Substitutions in a minibinder against a plant F-box/LRR-repeat protein

A loop tryptophan marks the binding site on the target, an F-box/LRR-repeat protein from Mesangiospermae. Beside it runs a strand that pairs with the third strand of a 72-residue minibinder. All structures, and all gains, losses and ties in binding, are computed rather than measured.

Target sequence: MFSRSPHLKRLVMPAWNRITKVGICNAIQRWQALESLTMPTIGHPPYIMEEIARSCKNFTELKIMGSFDQQFASAILQFLPKLKVLSLRCSKVSMDALQCLLNSMEYLEVLNISHCLLLVVAANGRKQVVHELDSQILERASRLREFHYCQSRLCVACQRMVVDEGIMRWYRYEDWFWRRDEVRSLDLQDYGKLFDVGCERLTSVD

Starting binder: MPTLEALIDVYDLTEREKDLIRRKVREAMERADPDEYILVAQIARNFSITFAREGDGLYVEVNFDGPEFDED

Substitutions are always in the binder, and each variant builds on the best design so far.

The first variant combines L to A at position 13, Y to D at 37 and D to G at 70, all in loops. L13 grazes target W16 and R18, Y37 grazes target F2, and D70 has no lasting contact. Predicted binding is essentially flat. The pose shifts and a salt bridge to target K9 is lost, at little apparent cost.

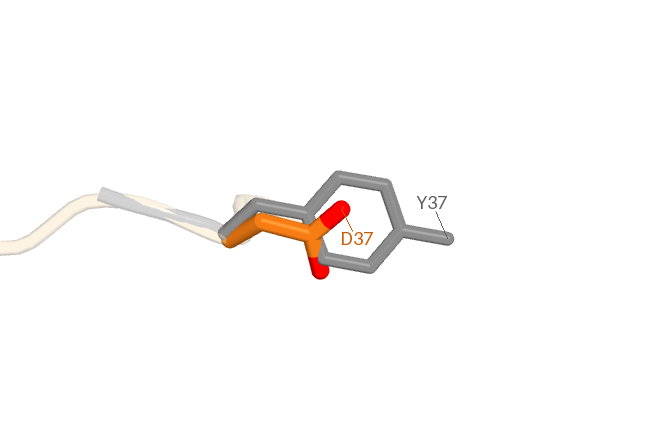
Y to D at position 37, with the old binder overlaid on the new pose, the old side chain gray, the new orange, and no target residue (blue in close-ups) near enough to draw. Only one of the repeated predictions is pictured each time, with dashes for its possible hydrogen bonds; the discussion ignores those that don't recur across predictions.

A to Y at position 6 comes with V to D at 60 and E to Y at 71. A6 rests against target A27, R30 and W31, V60 pairs with the target strand and touches L8 and L11, and E71 is free. The predicted change is a large decrease, and no reliable pose emerges. Crowding by tyrosine or a charge among leucines could each be responsible.

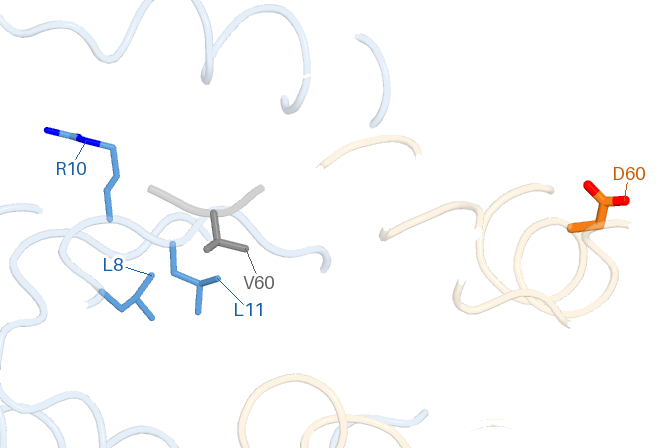
V to D at position 60, overlaid on the earlier pose, with target L8, R10 and L11.

L to E at position 20 alters a second-helix residue with no stable target contact. The variant is predicted to bind like the best design so far. Glutamate also stays off the interface, which probably explains the tolerance.

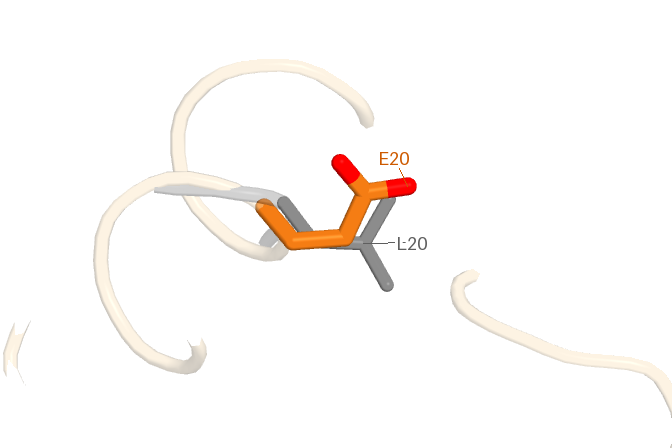
L to E at position 20, with no target residue near enough to draw.

The next variant pairs D to E at position 12 with L to K at 13. D12 lies against target R18 and hydrogen-bonds to it through the backbone, while L13 brushes W16 and R18. The target is expected to find this a far looser partner, and the pose becomes uncertain. The loop may depend on precise geometry, though neither substitution is isolated.

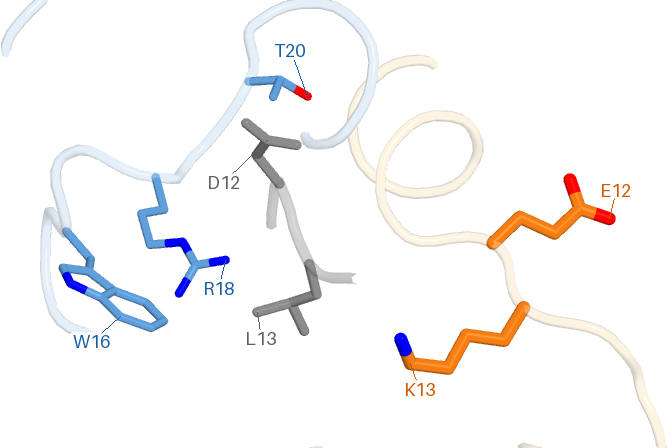
D to E at position 12 and L to K at 13, overlaid on the earlier pose, with target W16, R18 and T20.

G to L at position 66 replaces a loop glycine that skims target W176. The modelled comparison is roughly a tie. The pose moves, and leucine finds no stable partner.

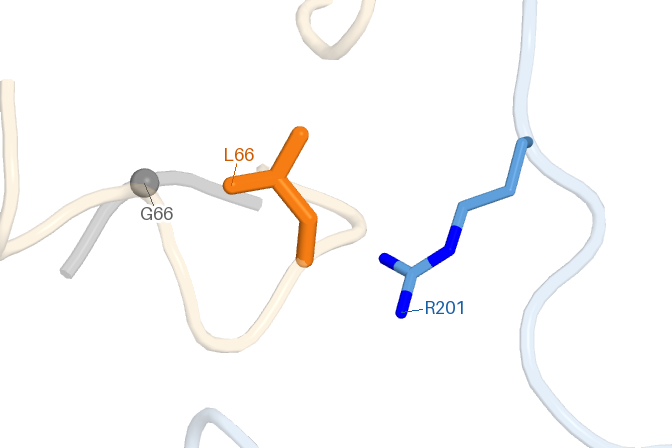
G to L at position 66, with the old binder overlaid on the new pose, near target R201.

R to E at position 53 accompanies L to K at 58. Both original residues touch target F2. R53 also hydrogen-bonds to the M1 backbone, and L58 contacts P6 and L8. Predicted binding falls steeply. K58 keeps the strand pairing, but both F2 contacts and the M1 bond disappear, suggesting that pairing alone is insufficient.

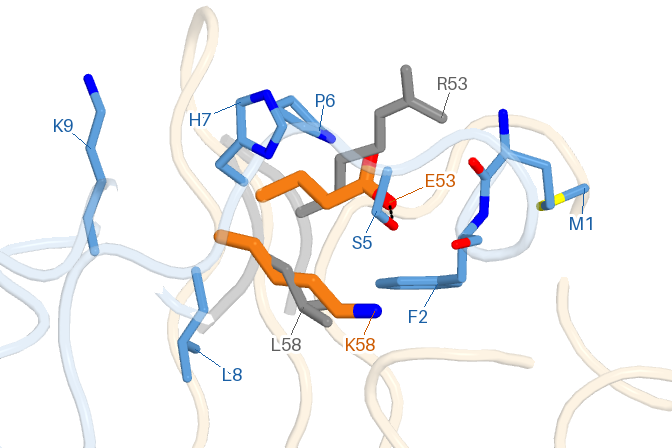
R to E at position 53 and L to K at 58, with target M1, F2 and S5 through K9.

Y to M at position 59 is tested with F to L at 64. The two aromatics touch target R10 and W16, respectively. The computed effect is an increase in binding, and both substitutions are kept. M59 adds target L186, L64 adds P14, and the backbone of binder P67 now hydrogen-bonds to W16. More flexible side chains may fit better, but the credit cannot be divided.

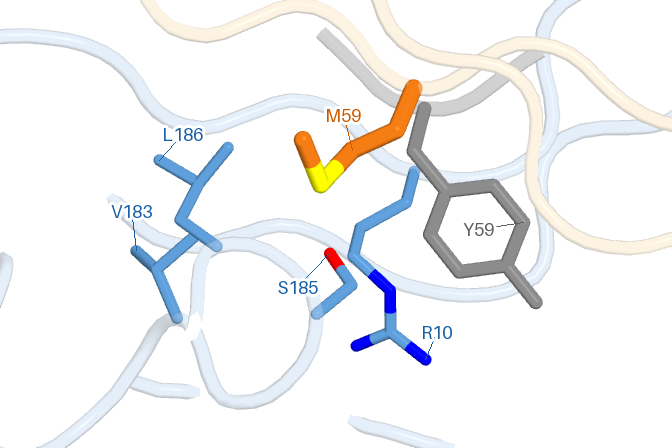
Y to M at position 59, with target R10, V183, S185 and L186.

F to E at position 51 replaces a second-strand ring that lies against target F2. This variant is predicted to bind far worse, with no dependable pose. A carboxylate is probably a poor match for the target's nonpolar ring, and may also disturb the binder's fold.

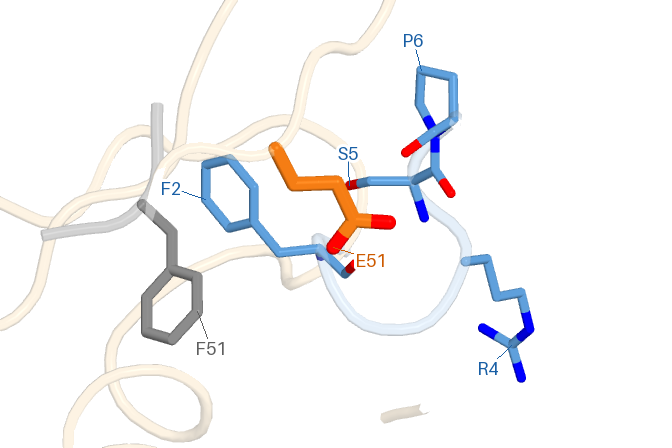
F to E at position 51, overlaid on the earlier pose, with target F2, R4, S5 and P6.

Y to K at position 37 revisits the tyrosine at the edge of target F2. The target is expected to find this a tighter partner, and K37 is retained. Lysine makes no lasting contact, although neighboring binder I38 now meets target Y191. The benefit may be indirect, as the contacts do not fully explain it.

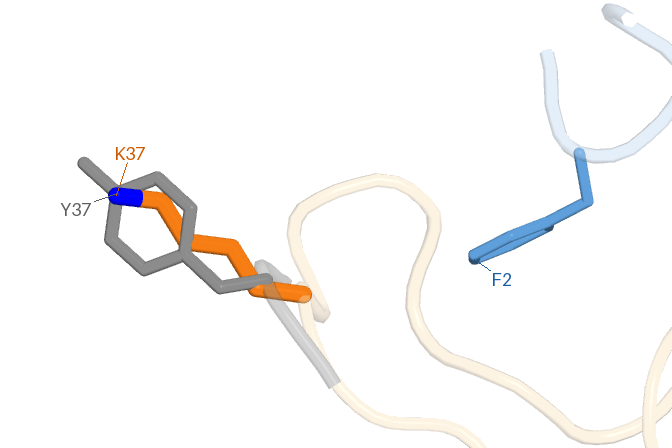
Y to K at position 37, with target F2.

V to I at position 60 enlarges the side chain facing target L8 and L11. The prediction is about even, so valine stays. Isoleucine preserves these contacts and the strand pairing, consistent with a site that accepts either branched hydrocarbon.

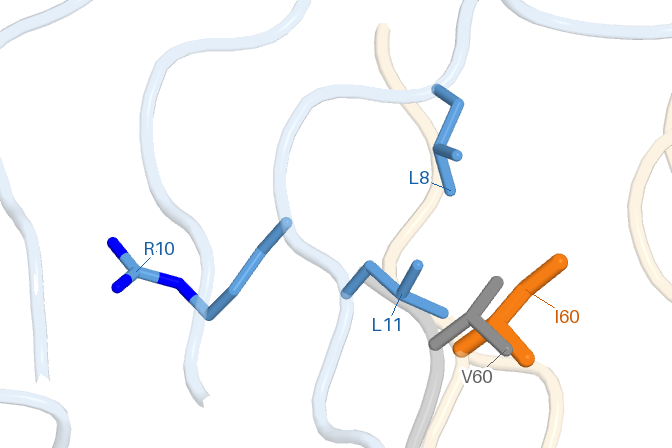
V to I at position 60, with target L8, R10 and L11.

V to T at position 10 alters a first-helix residue that touches target I19, G23 and I24 and hydrogen-bonds to T20 through its backbone. Predicted binding goes down. Threonine trades I19 for M13 and keeps only part of the bonding to T20. Its hydroxyl likely suits this nonpolar patch less well than a methyl does.

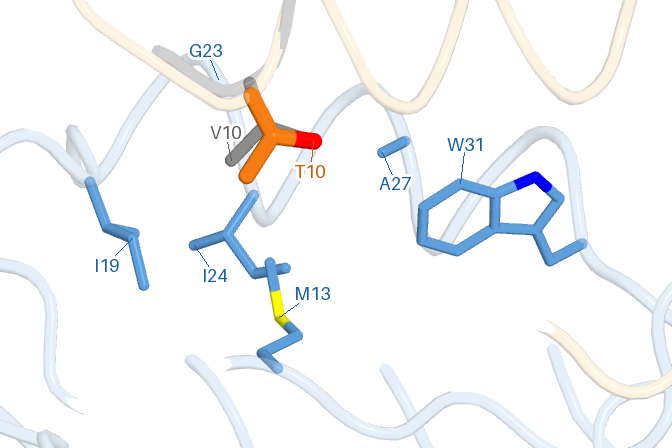
V to T at position 10, with target M13, I19, G23, I24, A27 and W31.

G to A at position 66 changes a glycine that now brushes target W16. The computed effect is a decrease. W16 loses its contact with binder L13 and its hydrogen bond with P67. Glycine may permit the loop shape behind that bond, which had not yet formed when leucine was tolerated here.

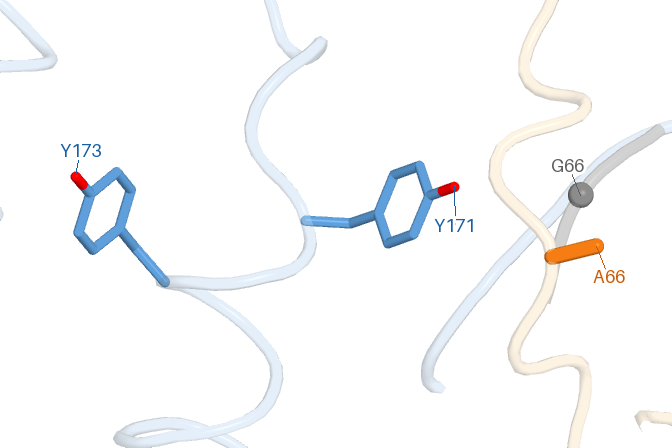
G to A at position 66, with target Y171 and Y173.

V to T at position 10 returns alongside D to T at 65. V10 occupies the target's I19 and I24 patch, while D65 has no stable partner. The variant is predicted to bind worse. T10 keeps I19 this time but again loses some bonding to T20, and the P67 bond to W16 also goes. The threonine at position 10 may account for the decline.

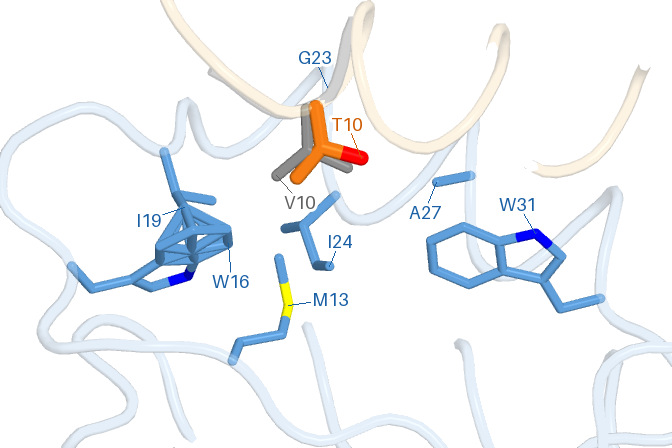
V to T at position 10, with target M13, W16, I19, G23, I24, A27 and W31.

D to A at position 9 joins L to A at 58 and F to V at 69. D9 skims target T20 and G23, L58 contacts P6 and L8, and F69 rests on W16. The target is expected to find this a looser partner. A9 and V69 keep their neighbors, whereas A58 retains strand pairing but loses L8. Reduced nonpolar packing is a plausible cause, though no substitution is isolated.

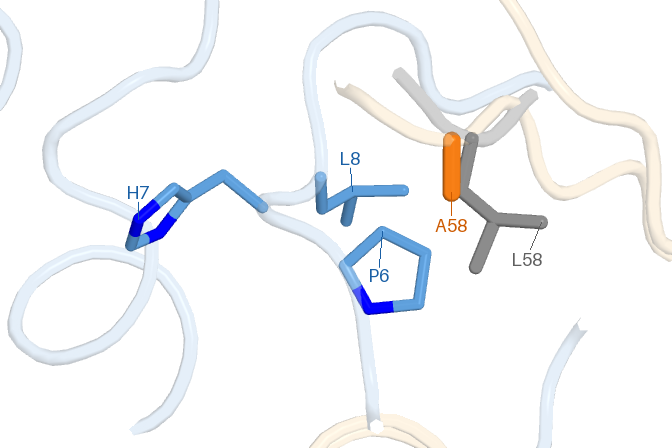
L to A at position 58, with target P6, H7 and L8.

Y to F at position 11 is combined with M to L at 59 and E to I at 61. Y11 touches target M13, W16, R18 and I19, and M59 touches R10, L186 and L188. E61 contacts V12 and hydrogen-bonds to Y191. The predicted advantage goes to the variant, and all three are kept. F11 retains every partner but R18, L59 lies between R10 and Y191, and I61 spans V12 and F195. Together they probably match these largely nonpolar surfaces better.

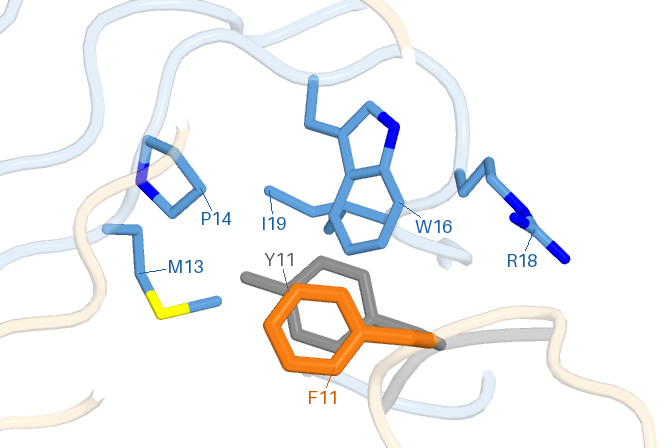
Y to F at position 11, with target M13, P14, W16, R18 and I19.

This last variant is the best overall, with a confident modelled interface and far better predicted binding than the start. It carries F11, K37, L59, I61 and L64.

Final binder: MPTLEALIDVFDLTEREKDLIRRKVREAMERADPDEKILVAQIARNFSITFAREGDGLLVIVNLDGPEFDED

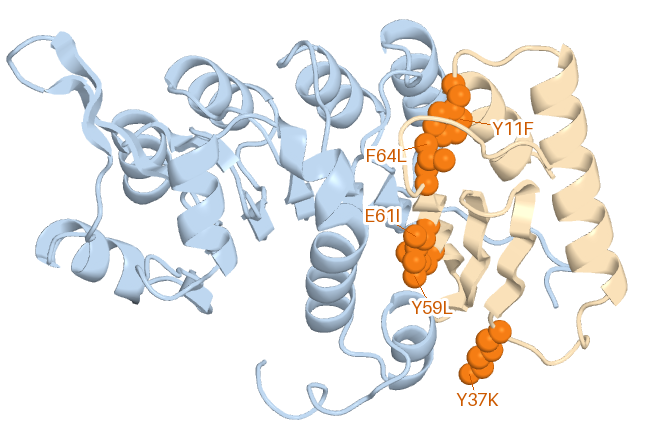
The final complex, with the target pale blue, the binder pale orange and side chains that differ from the start as orange spheres.

The predictions favor a binder whose positions 58, 60 and 62 pair with the target backbone from H7 to V12, supported by nonpolar side chains. These are leucine at 58, valine or isoleucine at 60, and F51 against target F2. On the same strand, L59 and I61 reach target Y191 and F195. Binder F11, L64 and F69 gather around target W16, V10 fills the patch at I19 and I24, and D12 holds R18. Several of these preferences rest on combined substitutions. Away from direct contact, the predictions favor lysine at 37 and glycine at 66. They argue against glutamate at 51 and threonine at 10 and, less directly, against charge at 58 or 60, a shortened side chain at 58, or changing 12 and 13 together.